# Mutating a nanobody against a phage tail assembly chaperone-like protein

The target is a phage tail assembly chaperone-like domain-containing protein.

Target sequence, possibly a single domain: MARPTQDDFAVFTTRPKISTRDNDESSPTFGQRVVRDFTDAEWDDAKASAQYEIDNWDEAQLGRIRGERDYLLQQSDWAINNDSPLSSADQASVTTWRQELRDLPTSEADVADIVIPACPVSGVVDR

Starting nanobody, numbered sequentially along the chain: QVQLQESGGGLVQPGGSLRLSCAASGTTLSPDYVGWYRQAPGKERELVASILKPDTDLYAESVEGRFTISRDNVKNTLYLQMNSLKPEDTAMYYCRDVLLGSWGQGTQVTVSS

Co-folded model of the target and the binder:
Amino acid sequence: MARPTQDDFAVFTTRPKISTRDNDESSPTFGQRVVRDFTDAEWDDAKASAQYEIDNWDEAQLGRIRGERDYLLQQSDWAINNDSPLSSADQASVTTWRQELRDLPTSEADVADIVIPACPVSGVVDR
Amino acid sequence: QVQLQESGGGLVQPGGSLRLSCAASGTTLSPDYVGWYRQAPGKERELVASILKPDTDLYAESVEGRFTISRDNVKNTLYLQMNSLKPEDTAMYYCRDVLLGSWGQGTQVTVSS
Repeated sequence: MARPTQDDFAVFTTRPKISTRDNDESSPTFGQRVVRDFTDAEWDDAKASAQYEIDNWDEAQLGRIRGERDYLLQQSDWAINNDSPLSSADQASVTTWRQELRDLPTSEADVADIVIPACPVSGVVDR
Repeated sequence: QVQLQESGGGLVQPGGSLRLSCAASGTTLSPDYVGWYRQAPGKERELVASILKPDTDLYAESVEGRFTISRDNVKNTLYLQMNSLKPEDTAMYYCRDVLLGSWGQGTQVTVSS
């Protein structure tokens, strides 16, 4: 997983264009898509928005990781309960994997290096 | 695991057209900052086209007017329509979702007479 930098965002080097449909019925281009450049102010705002995403990416990525972890734990609860149809070997594998999910180093590691492990048993989760 | 998979590359003659697809699985493509990049042998990866936000697109100067980026949110797929292809468009084309930190594996486009 690679943390975004300014080089990943074209807006820092290239003025955007906006494409809109002309809704003025008296215009010679009515019904057509018309294109204009961003103004300097619009471009500055777009750069600031992209920079905000860079500055806050670690927090956003951590939220996505925690959300996925929590989802996978919830979706796999049936696999290790008393009524599970899985074999003992498969239940042990799922139990180990669920502990790996709980042990994800979300507070100690560079968030860009965190990898969510795949479930080792087919059909336990939809992912 | 977020996965992006490109397809639609191939060999075409100059002046030809191709449509690249990037299907996302494991999550929904971000509404903003999704795009196409390319890398020719011996060159750095460069932006081709990007959706900055809805209705706001960015294109490299070399492809403006010839390439069109679009998306289908139902299919969770990003597209690049490439028209009037030139030999200098030959490259490996990659899909990227910047906010998810994801790259596709790439699809080769070769434009040769």

Every structure and every effect on binding here is computed, and none is measured in an assay.

## Leu100Ile

Binder Leu100, in CDR3, rests against Arg64 on a target helix. Against the reference (the best design so far, initially the starting nanobody), Leu100Ile is predicted to leave binding about unchanged. Isoleucine meets the same arginine, so this contact seems indifferent to where the side chain branches. The reference keeps leucine.

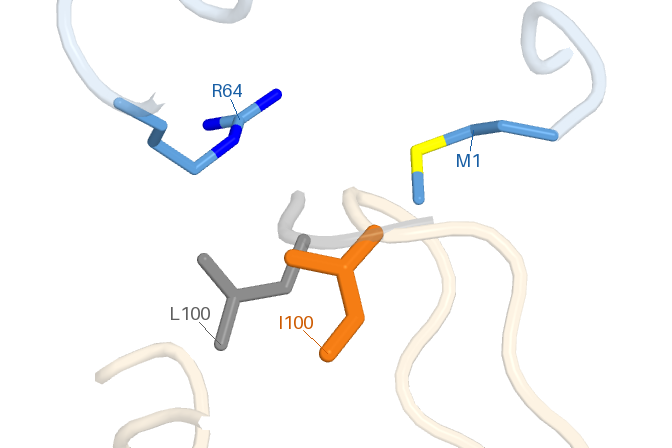
Leu100Ile, with the old side chain in gray, the new one in orange, and target Met1 and Arg64 in blue. Each close-up shows one of several predicted models, with close polar atoms joined by dashes; a bond that most other predictions lack is treated as absent in the text.

## Asp55Thr

In CDR2, binder Asp55 shares a backbone hydrogen bond with target Ser19 and forms a salt bridge with target Arg33, both on strands. In the predictions, Asp55Thr seems unfavorable to binding. The variant has no reliably modelled binding position, so its contacts are unknown. Neutral threonine cannot make the salt bridge, a plausible reason for the loss. Aspartate stays.

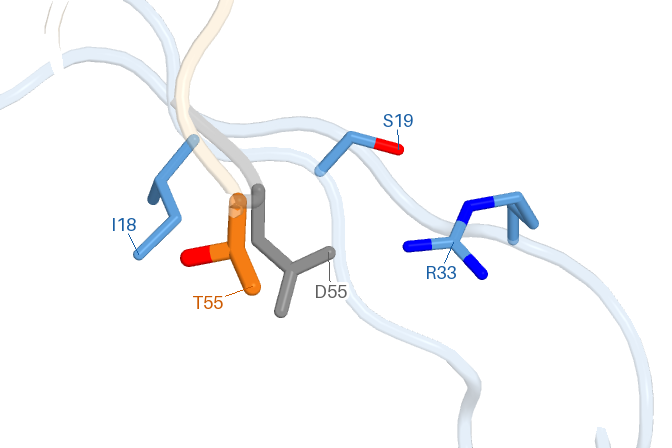
Asp55Thr laid onto the reference's pose, with target Ile18, Ser19 and Arg33.

## Leu99Phe

Binder Leu99, in CDR3, lies against target Phe9 and Glu53, while its backbone hydrogen-bonds to target Trp57 and Arg64. The interaction modelled for the Leu99Phe variant loses a great deal of strength against the reference. No dependable complex emerges. The larger, rigid ring may not fit the space that leucine occupies, and the mutation is dropped.

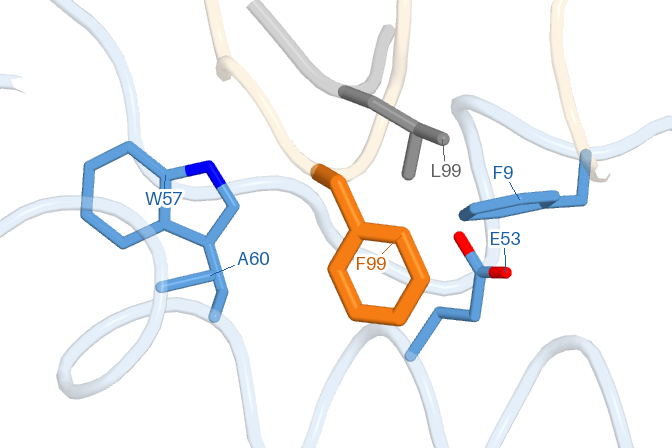
Leu99Phe among target Phe9, Glu53, Trp57 and Ala60.

## Tyr33Phe

Binder Tyr33, in CDR1, contacts target Phe9 and Ala50. Tyr33Phe leaves the nanobody a weaker predicted binder. Its placement on the target becomes uncertain. Since only the hydroxyl is removed, that group probably contributes something the ring alone cannot, such as a hydrogen bond. Tyrosine is retained.

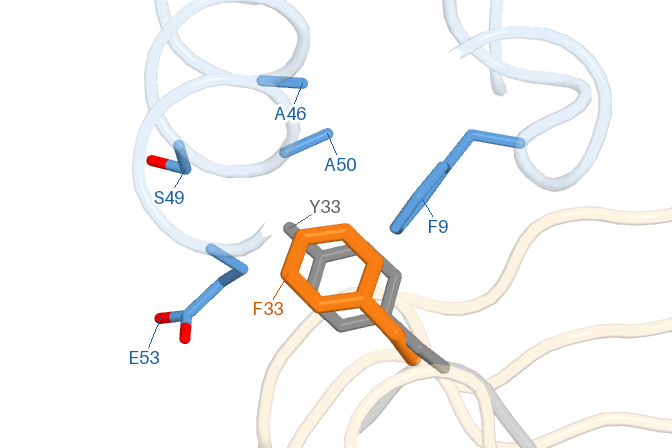
Tyr33Phe beside target Phe9, Ala46, Ser49, Ala50 and Glu53.

## Gly26Pro

Binder Gly26, in CDR1, only grazes Arg127, the last residue of the target chain. Applied to the reference, Gly26Pro is predicted to be beneficial for binding. Proline settles against that arginine, and binder Gln1 gains a contact with target Ile116. The ring offers nonpolar surface that glycine lacks and may also stiffen the loop, lowering the cost of ordering it. This variant becomes the reference.

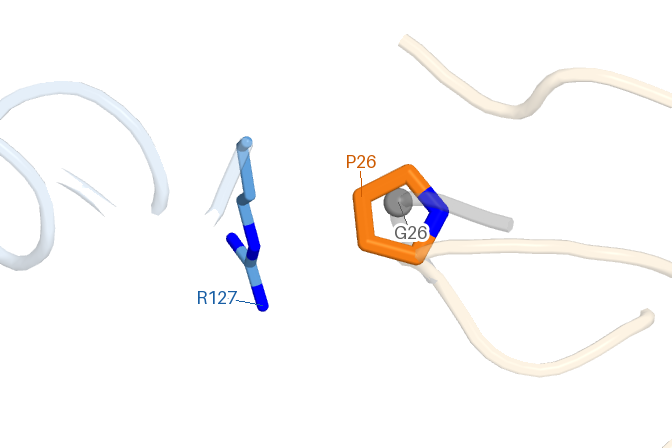
Gly26Pro next to target Arg127.

## Leu52Gly

Binder Leu52, in CDR2, sits on a hydrophobic patch formed by target Val11, Pro16 and Phe38. Against the reference, Leu52Gly is predicted to give a poorer binder. Glycine makes no lasting contact, binder Asp55 loses its bonds to target Ser19 and Arg33, and binder Gln1 leaves target Ile116. Leucine likely both covers the patch and positions the rest of CDR2, and it is kept.

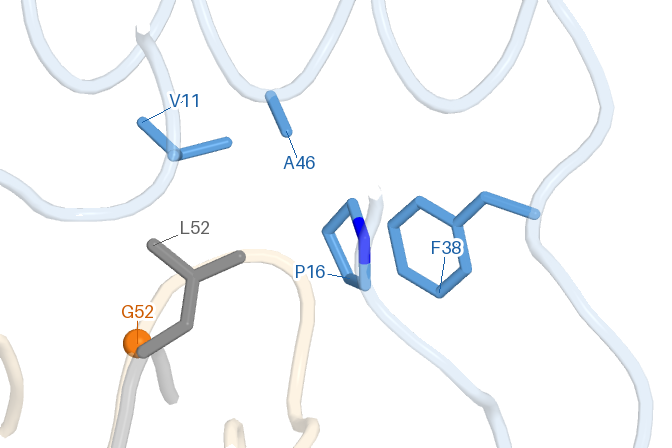
Leu52Gly with target Val11, Pro16, Phe38 and Ala46.

## Tyr33Asn

In the current reference, binder Tyr33 touches target Phe9 and Ala50 and also hydrogen-bonds to the Ala50 backbone. Placed in this background, Tyr33Asn appears strongly unfavorable to computed binding. The variant finds no well-defined position on the target. Asparagine can form hydrogen bonds, but it has no ring and is probably too short to reach that backbone. The reference stands.

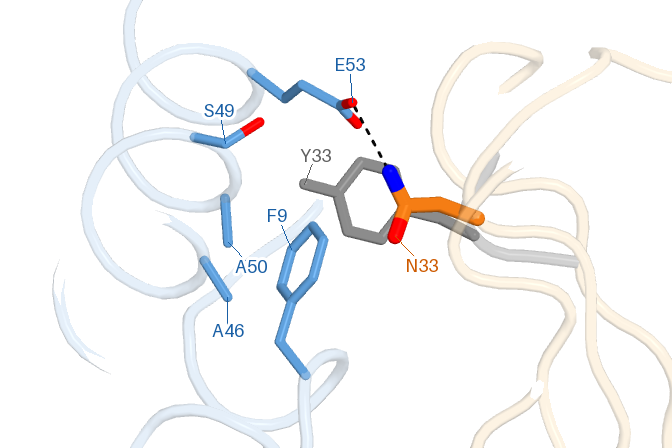
Tyr33Asn near target Phe9, Ala50 and Glu53.

## Leu99Arg

This mutation puts a positive charge where binder Leu99 meets target Phe9 and Glu53. The predicted interaction of the Leu99Arg variant is far weaker than that of the reference. Arginine keeps the backbone hydrogen bonds and adds a salt bridge to Glu53, but no longer touches Phe9. Elsewhere, binder Tyr33 and Val98 pick up target Glu53 and Pro4, respectively, while binder Arg96 stops pressing against target Asp8. The new charge pair apparently cannot replace leucine's nonpolar fit against Phe9, and the variant is set aside.

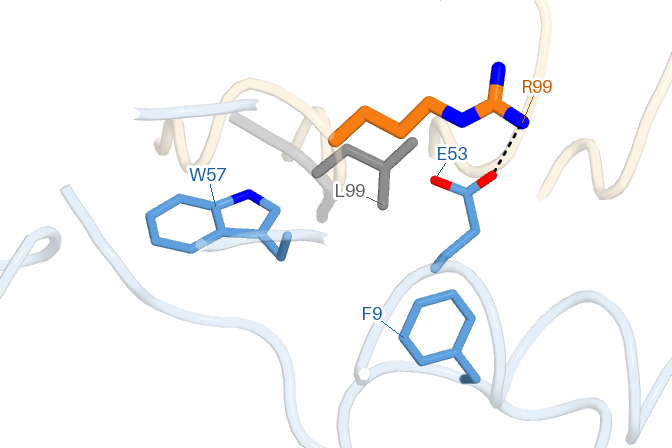
Leu99Arg with target Phe9, Glu53 and Trp57.

## Leu99Phe with Pro26 present

Phenylalanine again replaces binder Leu99 at its contact with target Phe9 and Glu53, now in the Gly26Pro background. Leu99Phe leaves the nanobody a much weaker binder in the prediction. Once more the complex is unresolved. Together with the arginine result, this suggests that the site needs leucine's size and shape as well as its hydrophobicity. Leucine remains.

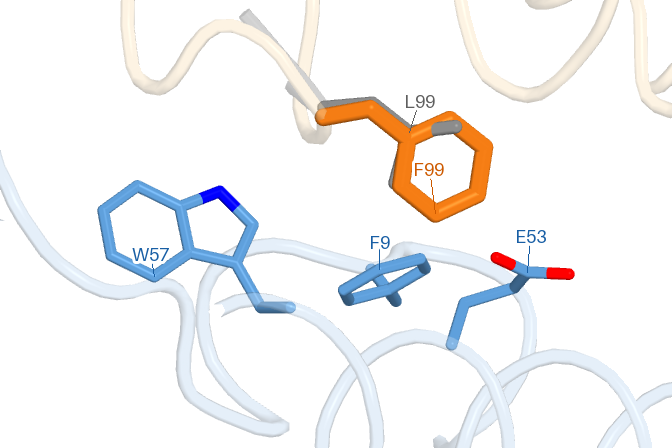
Leu99Phe beside target Phe9, Glu53 and Trp57.

## Leu52Trp

Tryptophan takes the place of binder Leu52, which covers target Val11, Pro16 and Phe38. Applied to the reference, Leu52Trp is predicted to be highly detrimental to binding. The indole keeps Val11 but trades the other two for target Ala46 and Ala50, and binder Tyr33 shifts its packing from Ala50 to target Glu53. Binder Asp55 loses its salt bridge to target Arg33, and binder Asp57 its backbone bond to target Lys17. Too much bulk, like too little, seems to unsettle CDR2. The mutation is discarded.

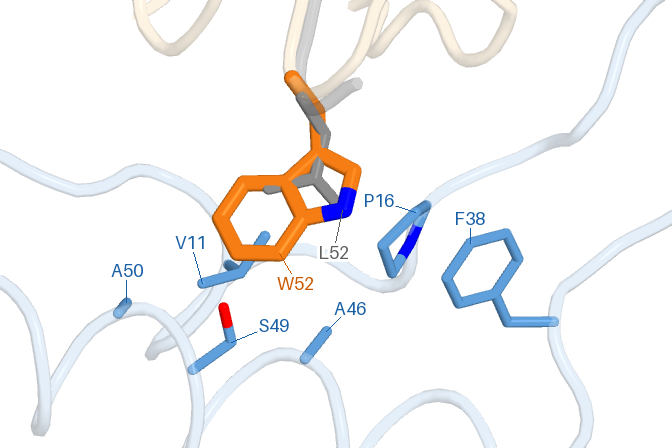
Leu52Trp among target Val11, Pro16, Phe38, Ala46, Ser49 and Ala50.

## Tyr33Asp

A short acid replaces binder Tyr33, which leans on target Phe9 and Ala50 and bonds to the latter's backbone. Against the reference, Tyr33Asp is expected to make a far poorer binder. No trustworthy arrangement of the two chains results. Losing both ring and hydroxyl is the likely cause, and repulsion from nearby target Glu53 may add to it. Tyrosine stays.

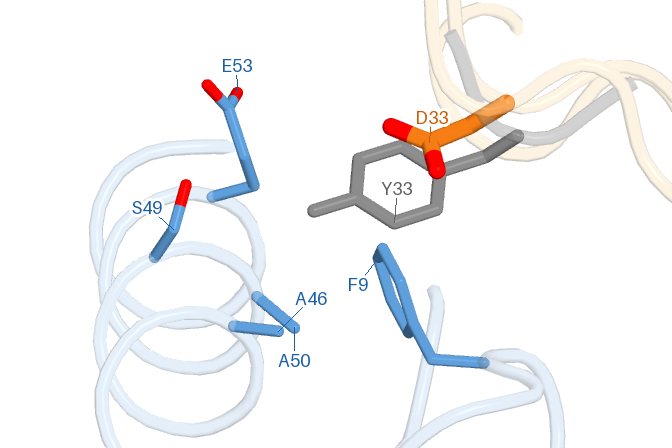
Tyr33Asp with target Phe9, Ala50 and Glu53.

## Arg96Ile

Binder Arg96, in CDR3, lies against target Asp8 and forms a salt bridge with it. As modelled, Arg96Ile seems favorable to binding. Isoleucine merely brushes Asp8 and the salt bridge is gone, so the contacts do not explain the gain. One possibility is that the β-branched side chain suits the base of CDR3 better. The reference is now Gly26Pro/Arg96Ile.

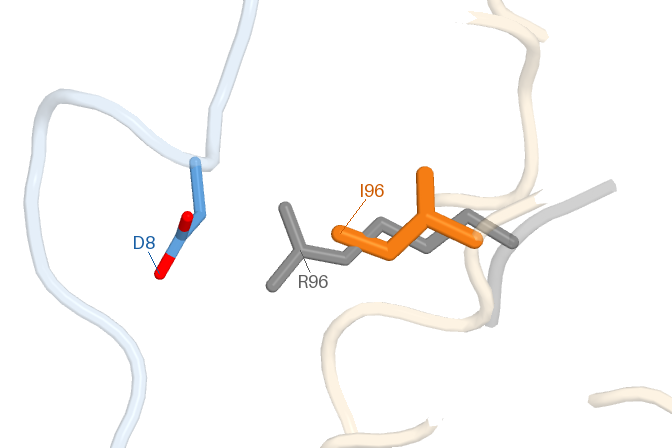
Arg96Ile next to target Asp8.

## Thr56Ile

Binder Thr56, in CDR2, touches Phe38 in a target loop. The computed interaction of the Thr56Ile variant keeps about the strength of the reference. Isoleucine holds on to Phe38 and also reaches target Ile18, but the extra nonpolar contact appears to add little. Threonine is kept.

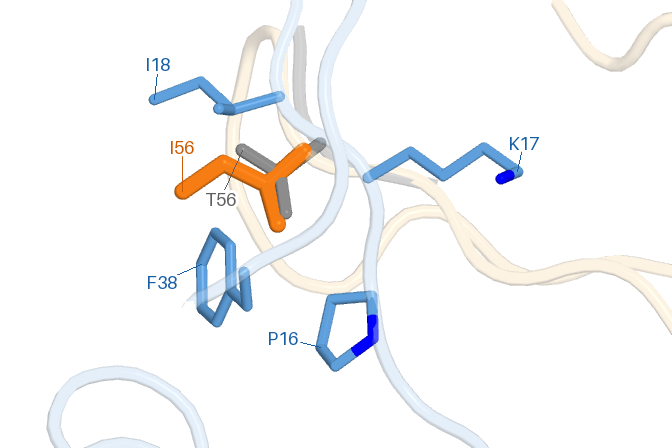
Thr56Ile with target Pro16, Lys17, Ile18 and Phe38.

## Gly101Arg

Binder Gly101, in CDR3, makes only glancing contact with Met1 and Ala2 at the start of the target chain. Gly101Arg leaves the nanobody a stronger predicted binder. Arginine lies along target Met1, Pro4 and Trp57, hydrogen-bonds to the Ala2 backbone and forms a salt bridge with target Asp8. Binder Thr27 also gains contact with target Arg127. Engaging the target's N-terminal loop probably helps, though this variant cannot show which contact matters. The reference becomes Gly26Pro/Arg96Ile/Gly101Arg.

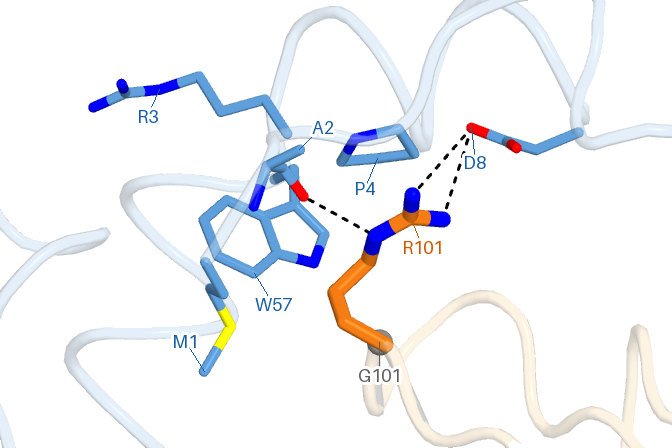
Gly101Arg among target Met1, Ala2, Arg3, Pro4, Asp8 and Trp57.

## Arg101Trp

Tryptophan replaces binder Arg101, which engages target Met1, Ala2, Pro4, Asp8 and Trp57. Applied to this nanobody, Arg101Trp is predicted to be severely detrimental to binding. The variant cannot be placed on the target with any certainty. A broad, stiff indole may crowd the N-terminal loop where flexible arginine can adapt. Arginine stays.

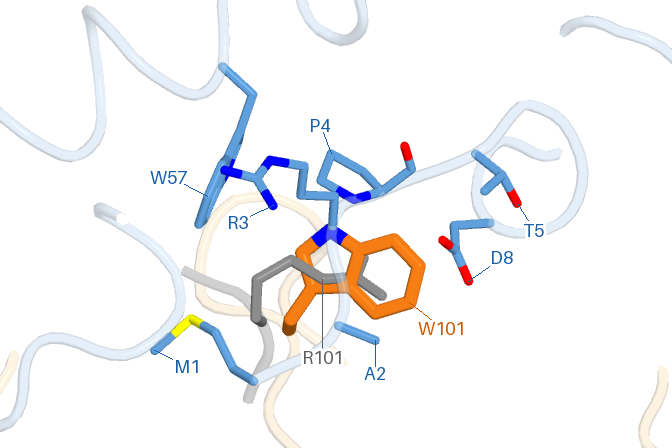
Arg101Trp laid onto the reference's pose, with target Met1, Ala2, Pro4, Asp8 and Trp57.

## Thr56Ile with Arg101 present

Binder Thr56, still against target Phe38, is changed to isoleucine in the updated background. Against the reference, Thr56Ile is predicted to leave binding essentially as it is. Isoleucine again touches target Ile18 and Phe38, while binder Leu52 loses its contact with Phe38. The gain and loss may offset each other, and the mutation is not carried forward.

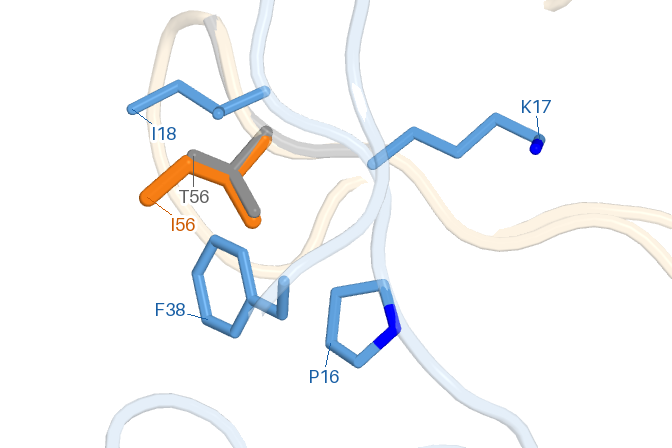
Thr56Ile beside target Pro16, Lys17, Ile18 and Phe38.

## Asp32Asn

Binder Asp32, in CDR1, has no persistent contact with the target. Asp32Asn seems inconsequential for predicted binding. Asparagine finds no partner either, so the charge removed probably plays little part in the interface. The reference is unchanged.

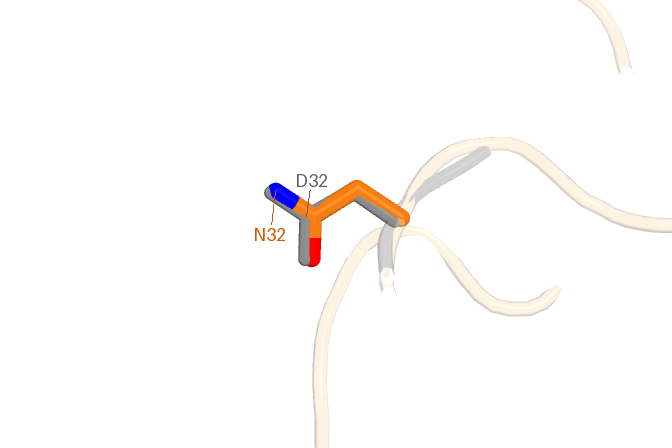
Asp32Asn, with no target residue close enough to draw.

## Arg101Ser

Serine replaces binder Arg101, which spans target Met1, Pro4 and Trp57 and bonds to target Ala2 and Asp8. The modelled interaction of the Arg101Ser variant roughly matches that of the reference. Serine retains only the Met1 contact and the hydrogen bond to the Ala2 backbone. These shared contacts may therefore explain arginine's advantage over glycine better than its salt bridge does. The reference keeps arginine.

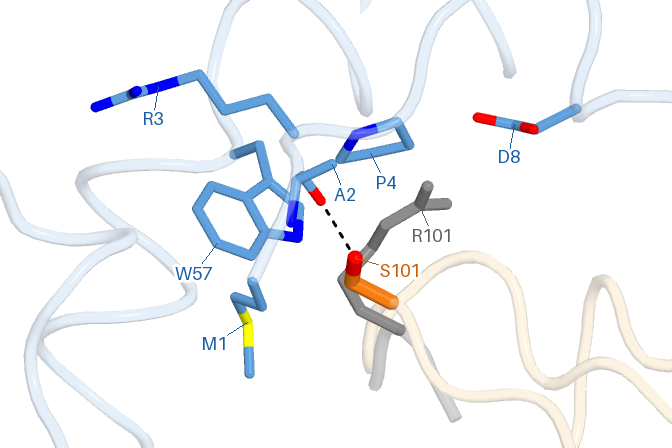
Arg101Ser with target Met1, Ala2, Arg3, Pro4, Asp8 and Trp57.

## Gly26Pro/Arg96Ile/Gly101Arg

The best design overall carries these three mutations. It is predicted to bind far better than the starting nanobody, through a well-defined interface.

Final sequence: QVQLQESGGGLVQPGGSLRLSCAASPTTLSPDYVGWYRQAPGKERELVASILKPDTDLYAESVEGRFTISRDNVKNTLYLQMNSLKPEDTAMYYCIDVLLRSWGQGTQVTVSS

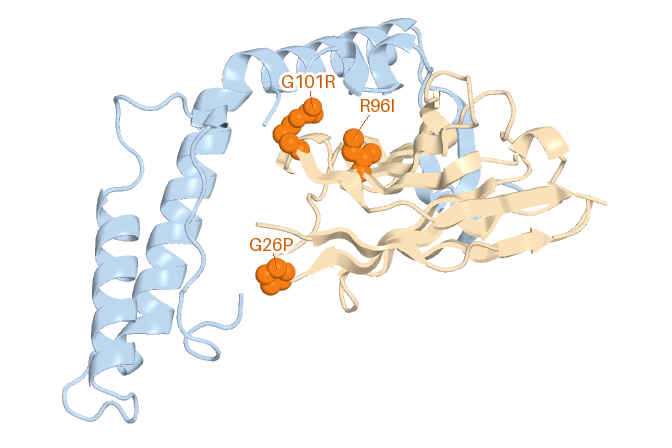
The final complex, with the target in pale blue, the binder in pale orange and the mutated side chains as orange spheres.

## What this target wants from a binder

The predictions favor a closely fitted nonpolar core. Binder position 99 prefers leucine against target Phe9 and Glu53, over phenylalanine or arginine. Position 52 prefers leucine on target Val11, Pro16 and Phe38, over glycine or tryptophan. Position 33 appears to need both the ring and the hydroxyl of tyrosine, and short polar replacements are especially costly. Beside this core, binder Asp55 is favored opposite target Arg33.

The modelled gains come from binder Pro26 against target Arg127, isoleucine at position 96, and a side chain at 101 that reaches target Met1 and hydrogen-bonds to the Ala2 backbone. Arginine and serine serve about equally there, whereas tryptophan is strongly disfavored. Binder positions 32, 56 and 100 tolerate the modest changes tried.

The predictions argue against putting bulky aromatics at 52, 99 or 101, and against valuing salt bridges for their own sake: predicted binding falls sharply when one is added at binder position 99 and improves when one is removed at 96.